Q: How does an antibody grip a site where a glycine- and proline-containing loop sits among acidic and basic side chains? It has to cover a small nonpolar surface while accommodating both kinds of charge.

The target is a putative restriction endonuclease from Streptomyces: MLLVVEIVSKSNPKNDLVTKLDDYPRMGVPLYVVVDPRNGSIAVHSEPKDGPDGLRYRCSVPYGFGDVVPAGRWTFDTSALVRYR

The starting antibody Fv is: VH: DVQLQESGPSLVKPSQTLSLTCSVTGDSVTSGRWSWIRKFPGNRLEYMGYVNYSGSSDYNPSLKSRISITRDTSKNQYYLDLNSVTTEDTATYYCANGPLHYWGQGTLVTVSA VL: DIVLTQSPATLSVTPGNSVSLSCRASQSVNYAFHWYQQKSHESPRLLIKYAEQLESGIPSRFSGSGSGTDFTLSINSVETEDFGMYFCQQLFNDPYTFGGGTKLEIK

A model of the two together, with the target as the first chain:
Amino acid sequence: MLLVVEIVSKSNPKNDLVTKLDDYPRMGVPLYVVVDPRNGSIAVHSEPKDGPDGLRYRCSVPYGFGDVVPAGRWTFDTSALVRYR
Amino acid sequence: DVQLQESGPSLVKPSQTLSLTCSVTGDSVTSGRWSWIRKFPGNRLEYMGYVNYSGSSDYNPSLKSRISITRDTSKNQYYLDLNSVTTEDTATYYCANGPLHYWGQGTLVTVSA
Amino acid sequence: DIVLTQSPATLSVTPGNSVSLSCRASQSVNYAFHWYQQKSHESPRLLIKYAEQLESGIPSRFSGSGSGTDFTLSINSVETEDFGMYFCQQLFNDPYTFGGGTKLEIK
Repeated sequence: MLLVVEIVSKSNPKNDLVTKLDDYPRMGVPLYVVVDPRNGSIAVHSEPKDGPDGLRYRCSVPYGFGDVVPAGRWTFDTSALVRYR
Repeated sequence: DVQLQESGPSLVKPSQTLSLTCSVTGDSVTSGRWSWIRKFPGNRLEYMGYVNYSGSSDYNPSLKSRISITRDTSKNQYYLDLNSVTTEDTATYYCANGPLHYWGQGTLVTVSA
Repeated sequence: DIVLTQSPATLSVTPGNSVSLSCRASQSVNYAFHWYQQKSHESPRLLIKYAEQLESGIPSRFSGSGSGTDFTLSINSVETEDFGMYFCQQLFNDPYTFGGGTKLEIK
């Protein structure tokens, strides 16, 4: 099972929050985890499935830094993550 | 430049099949996705389902036992069949492209004995 | 099913004033959220796609905002041609539900 993890940069946050969110399901990426140190948020996107507007993730679960984050068969301990200053 | 137009009967009796045609110009039914939506009296909209570029369809779960959405690529048309209708199926039926940018004019279908 | 709750049900406005229409989803739909206008005897018209993107040909006095569960359609300086019904829709997951609508009427 393929998993992609992206960390949002200060300089180009739209790339991970919009562009890749649209592109990865069409590329066959079943799980996409977005880590945003700007605000300490994490999103796990899953269930890529066809719909009226095309192939998109149909499940998204929010988490925060410090959570134990399930993603497919993995779990991530995020207690060491820190926000951007 | 994409245009959609619904056609079919305006009156259908209970227990019969409601059958509608959408004629598409300016695009091919073999590309993208093609939707049916209905609007009930009282301004409630319901997304019914779509047929995609490969001819596969996906339906609103509440309709899944009674609905069929199919296409004819040679005529550039797609169709709605809704079986076993009741008076609760009285609505204005719209065809639209998948992401709902372009809509047909709508056709009122009344289900009445 | 994801339930969309629109408020208010009816909004009376004098042309020239600005208004905001609310739509709240029962669970997150990310940005998979559209706004439509429907005038009497017309088909719905897409105004805003993906929460904030103005559809081609729609006047710039319309704008959308929000993500997740809380969405707003704003109309700056309402014109007499803007009265009618406004519907929200989520395209996040099936069934791709609509809100119950807000009627915008000219005072």

A: Every structure and outcome here is computed, and none is measured in an assay. Numbering is sequential along each chain. Binder residues carry VH or VL, and unprefixed residues belong to the target. Each variant is compared with the template, the best design so far.

Q: VH G98, in CDR-H3, only grazes P52. What does VH G98->L do?

A: Computed binding goes down sharply. No reliable pose emerges, so a lack of room for leucine is only a guess.

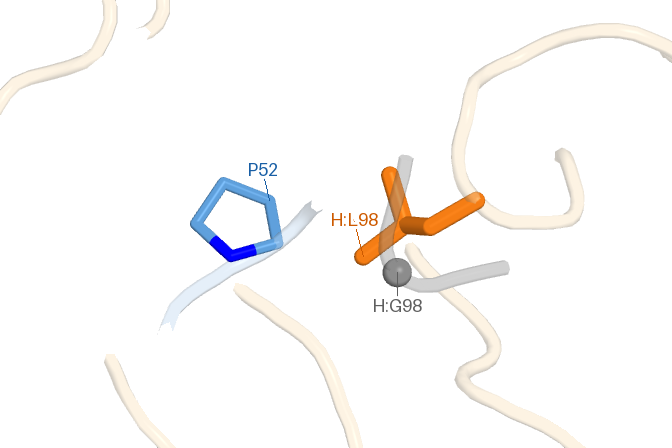
VH G98->L beside target P52, with the old side chain gray, the new one orange and the target's residues blue. Here and below, any dashes link polar atoms that lie close in one sampled model; the discussion ignores those that don't recur across predictions.

Q: VL Y96, in CDR-L3, rests against P52. How about VL Y96->I?

A: It scores below the template and cannot be placed with confidence. Branched isoleucine may be a poor substitute for a flat ring against proline.

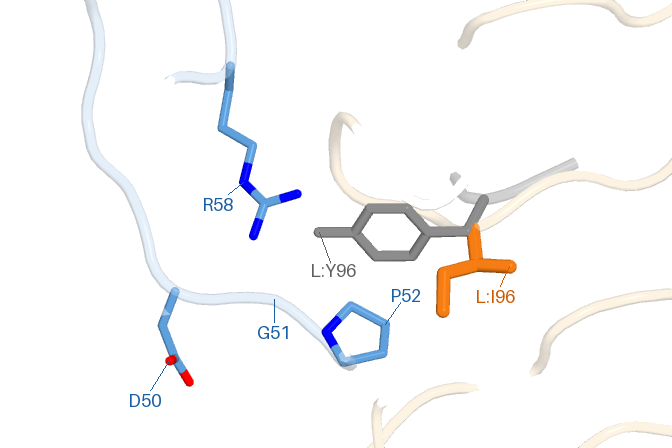
VL Y96->I, laid onto the template's pose, near target P52 and R58.

Q: And VL Y96->N, at that same P52 contact?

A: The calculation strongly disfavors it. The pose is uncertain, but a small amide would offer proline much less surface.

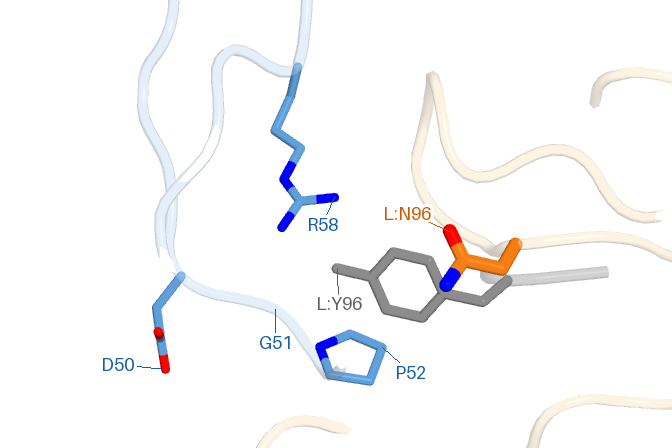
VL Y96->N near target D50, G51, P52 and R58.

Q: In CDR-L1, VL N30 hydrogen-bonds to S60. What follows from VL N30->S?

A: It scores about level, so the template stays. Serine touches C59 and bonds to the S60 backbone, and VL Y31 meets S60. Those gains may offset two losses: the VL D94 salt bridge to K49 and the VH Y50 bond to G51.

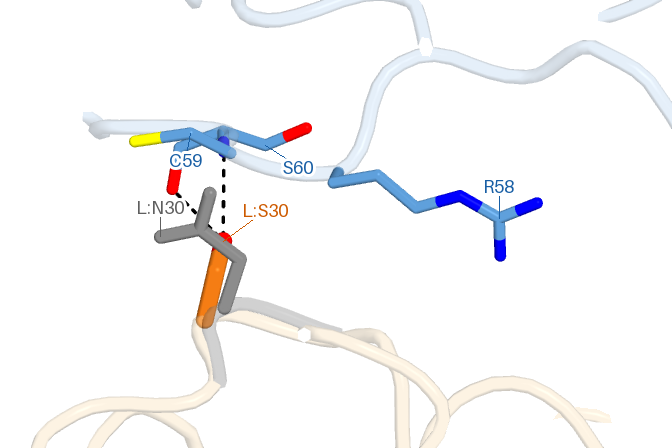
VL N30->S near target C59 and S60, with the old binder laid onto the new pose.

Q: VH Y50, in CDR-H2, hydrogen-bonds to D50 and the backbone of D50 and G51, and lies against G51 and P52. What about VH Y50->F?

A: This edit is predicted to strengthen binding and enters the template. Phenylalanine covers D50, G51 and P52, while VH N52 gains a hydrogen bond to D50 and VL F92 reaches S60. The ring seems to be what matters, with a neighbor taking over some of the hydroxyl's polar role.

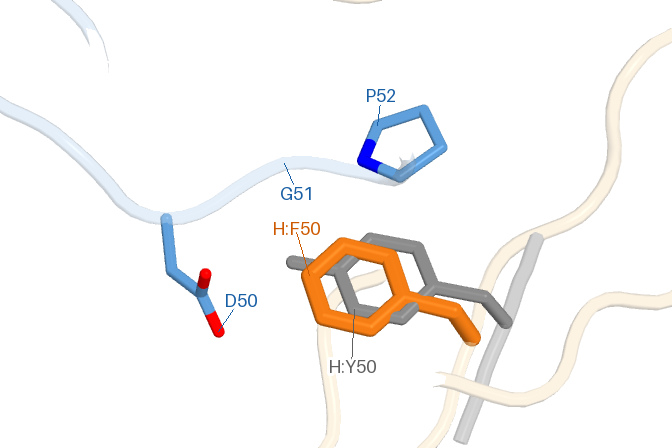
VH Y50->F beside target D50, G51 and P52.

Q: On this template, what if the VL Y96 ring on P52 gives way to glutamine, VL Y96->Q?

A: The variant scores far below the template, with no dependable pose. A longer amide apparently cannot replace the ring either.

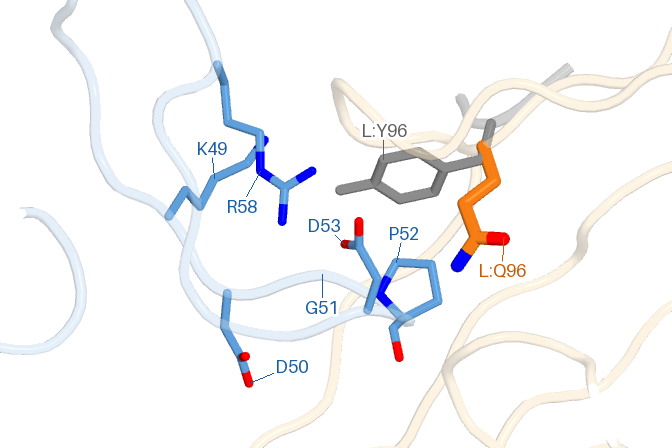
VL Y96->Q, laid onto the template's pose, near target K49 through D53 and R58.

Q: How does VH G98->Y fare, given glycine's faint contact with P52?

A: Computed binding goes down. Tyrosine reaches P52 and D53, but VL Y50 loses its hydrogen bond to D53. The added bulk may disturb how the target loop sits.

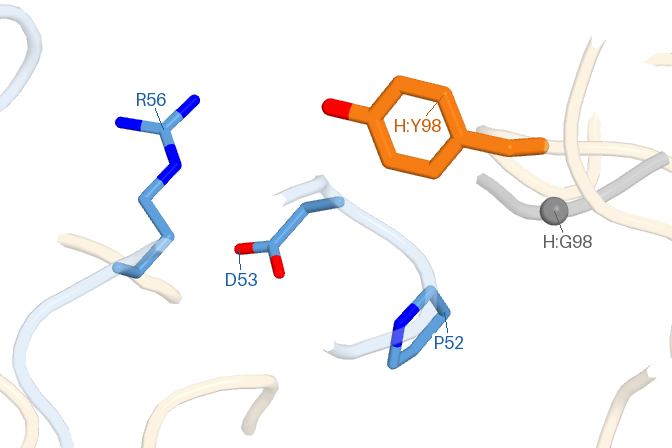
VH G98->Y near target P52, D53 and R56.

Q: VH R33, in CDR-H1, forms a salt bridge with D50, bonds to the G51 backbone and touches P52 and G54. What does VH R33->E do?

A: It is predicted to weaken binding greatly. Glutamate still touches G54 but puts negative charge beside D50, which probably repels it. Despite some new contacts elsewhere, VL F92 and VL N93 lose their hydrogen bonds to R58.

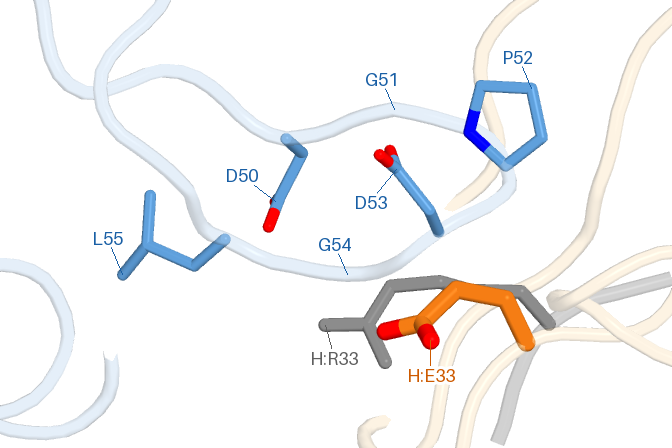
VH R33->E beside target D50 through L55.

Q: VH F50 covers D50, G51 and P52. And with VH F50->D?

A: That is heavily disfavored by the calculation. The pose is unresolved, but losing the ring and bringing an acid near D50 are both plausible costs.

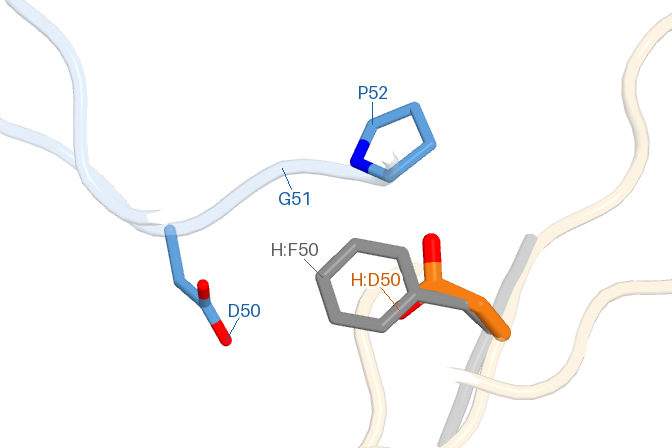
VH F50->D, laid onto the template's pose, near target D50, G51 and P52.

Q: Over in CDR-L2, VL Y50 hydrogen-bonds to D53. What happens with VL Y50->G?

A: Computed binding is essentially unchanged, and the template keeps tyrosine. Glycine makes no lasting contact, which suggests the D53 bond contributes little.

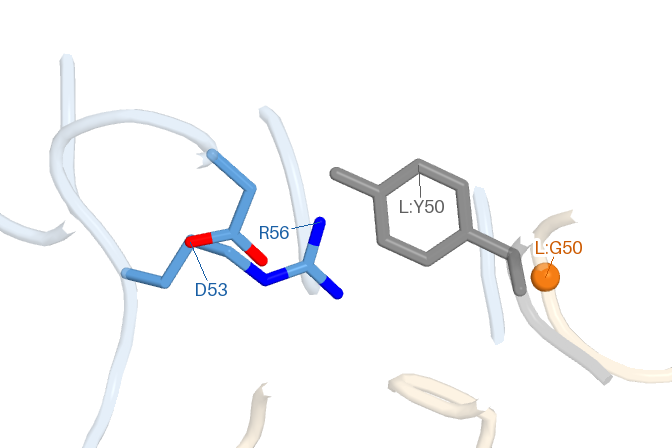
VL Y50->G near target D53 and R56.

Q: VL F92, in CDR-L3, lies along R58, C59 and S60, and its backbone bonds to R58. What of VL F92->G?

A: It scores below the template. Glycine only brushes Y57 and R58, and the VL Y50 bond to D53 disappears. New contacts, including a salt bridge from VH D58 to K49, apparently fail to make up for the ring.

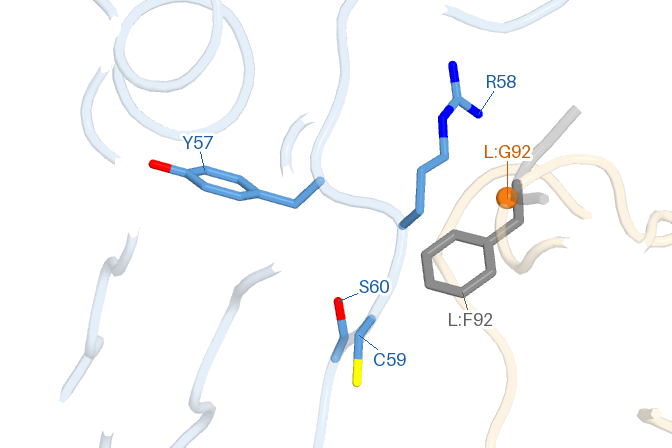
VL F92->G beside target Y57 through S60.

Q: VL L54, in CDR-L2, has no persistent contact with the target. Does VL L54->R matter?

A: The prediction hardly moves, and the edit is not kept. Arginine also stays out of contact, presumably too distant to contribute.

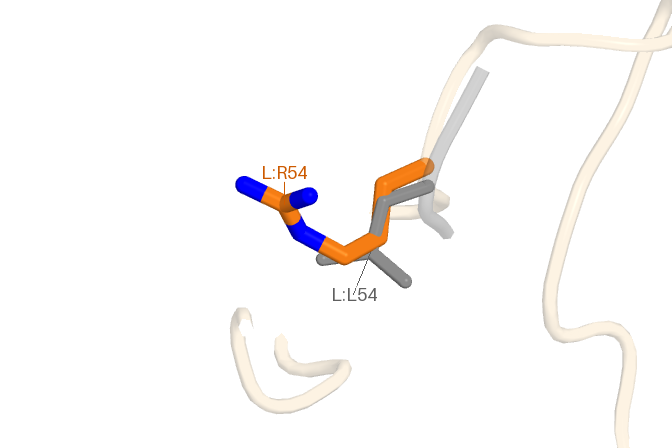
VL L54->R, with no target residue near enough to draw.

Q: What about VL Y50->R, replacing the tyrosine that bonds to D53?

A: Computed binding goes up, and this variant becomes the template. Arginine forms a salt bridge with D22 on a target helix, and VL Y31 gains contact with V18. These gains seem to outweigh having the positive R56 nearby.

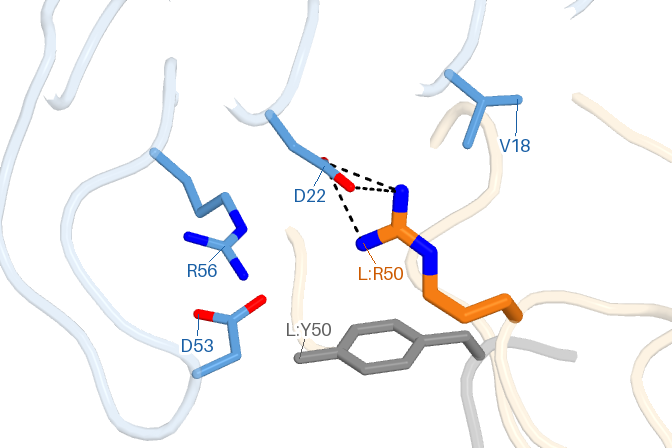
VL Y50->R among target V18, D22, D53 and R56.

Q: VL L91, in CDR-L3, sits against P52 and D53, with a backbone bond to R58. How does VL L91->F score?

A: Far below the template. Phenylalanine merely skims D53 and R56, without leucine's packing or backbone bond. The ring is probably too large for this spot.

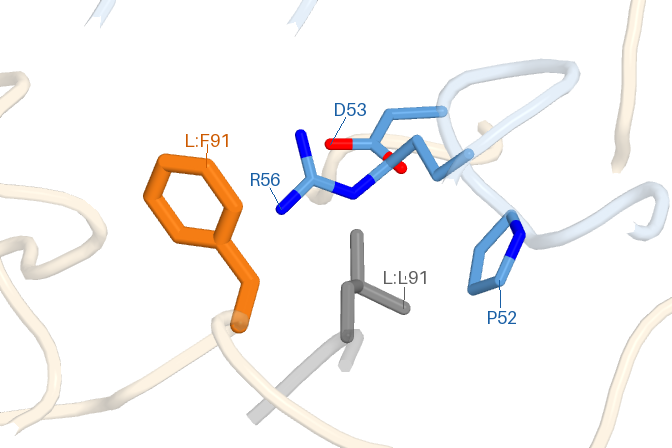
VL L91->F near target P52, D53 and R56.

Q: And VH G98->T, where glycine just brushes P52?

A: The calculation disfavors it. Threonine touches P52 just as lightly, so the contacts don't explain the drop. With leucine and tyrosine also disfavored, glycine's size or backbone freedom may matter.

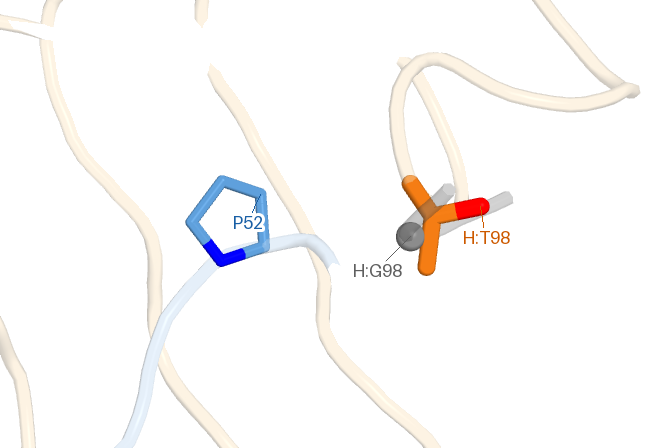
VH G98->T beside target P52.

Q: VL N30 still hydrogen-bonds to S60. What does VL N30->L bring?

A: It scores above the template and is carried forward. Leucine nestles against S60 in place of the hydrogen bond. A nonpolar side chain may be cheaper to take out of water here than an amide.

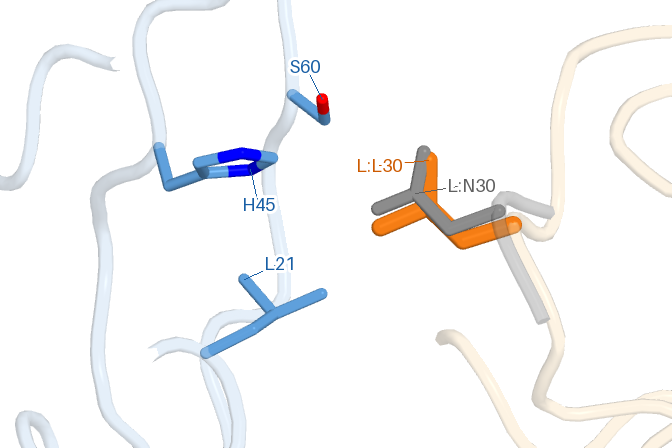
VL N30->L near target L21, H45 and S60.

Q: With that in place, what does VL L91->F do, where leucine contacts P52, D53 and R58?

A: Computed binding drops steeply again. The ring scarcely meets D53 and R56. New contacts form with K14, but VH F50 leaves D50, VL L30 leaves S60 and VL F92 loses its R58 bond, suggesting that the bulk shifts the binder.

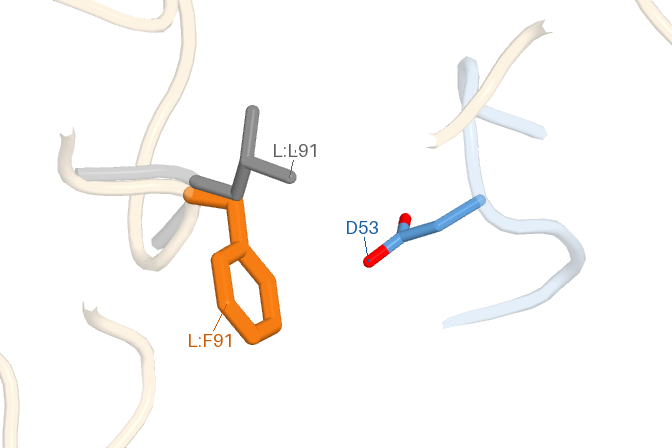
VL L91->F near target D53, with the old binder laid onto the new pose.

Q: VL F92 now lies on R58 and C59, its backbone bonded to R58. How about VL F92->L?

A: The edit is predicted to weaken binding. Leucine keeps the backbone bond but loses the packing, so the broad aromatic face appears to count.

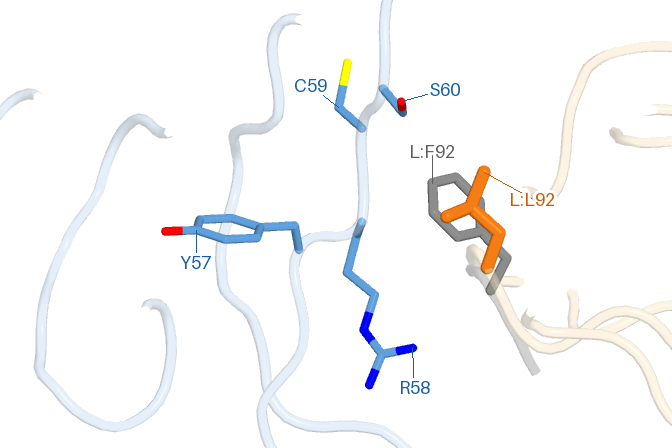
VL F92->L beside target Y57 through S60.

Q: Which design comes out best overall?

A: The one combining VH Y50->F, VL Y50->R and VL N30->L. It scores far above the start, and its interface is predicted with confidence.

Its sequence is: VH: DVQLQESGPSLVKPSQTLSLTCSVTGDSVTSGRWSWIRKFPGNRLEYMGFVNYSGSSDYNPSLKSRISITRDTSKNQYYLDLNSVTTEDTATYYCANGPLHYWGQGTLVTVSA VL: DIVLTQSPATLSVTPGNSVSLSCRASQSVLYAFHWYQQKSHESPRLLIKRAEQLESGIPSRFSGSGSGTDFTLSINSVETEDFGMYFCQQLFNDPYTFGGGTKLEIK

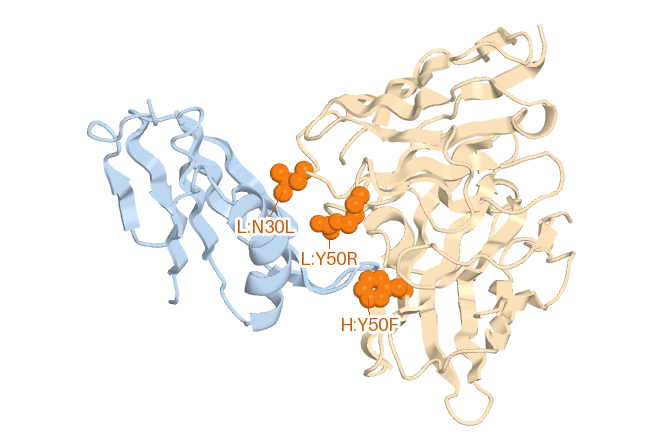
The whole final complex, with the target pale blue, the binder pale orange and the side chains that differ from the start as orange spheres.

Q: So what does this target want from a binder?

A: The predictions favor a close nonpolar fit around P52, with rings at VH F50 and VL Y96 and leucine at VL L91. The framework residue VH Y47 also touches P52, though no variant tests it. Along the strand from R58 to S60, they favor backbone hydrogen bonds to R58, an aromatic VL F92 and a nonpolar VL L30.

They also favor positive partners for the target's acids: VH R33 for D50 and VL R50 for D22. VL D94 pairs with K49 in the model, but its contribution is not isolated.

The calculation disfavors acids near D50, smaller nonaromatic replacements for VL F92 or VL Y96, phenylalanine in place of VL L91, and every side chain tried at VH G98.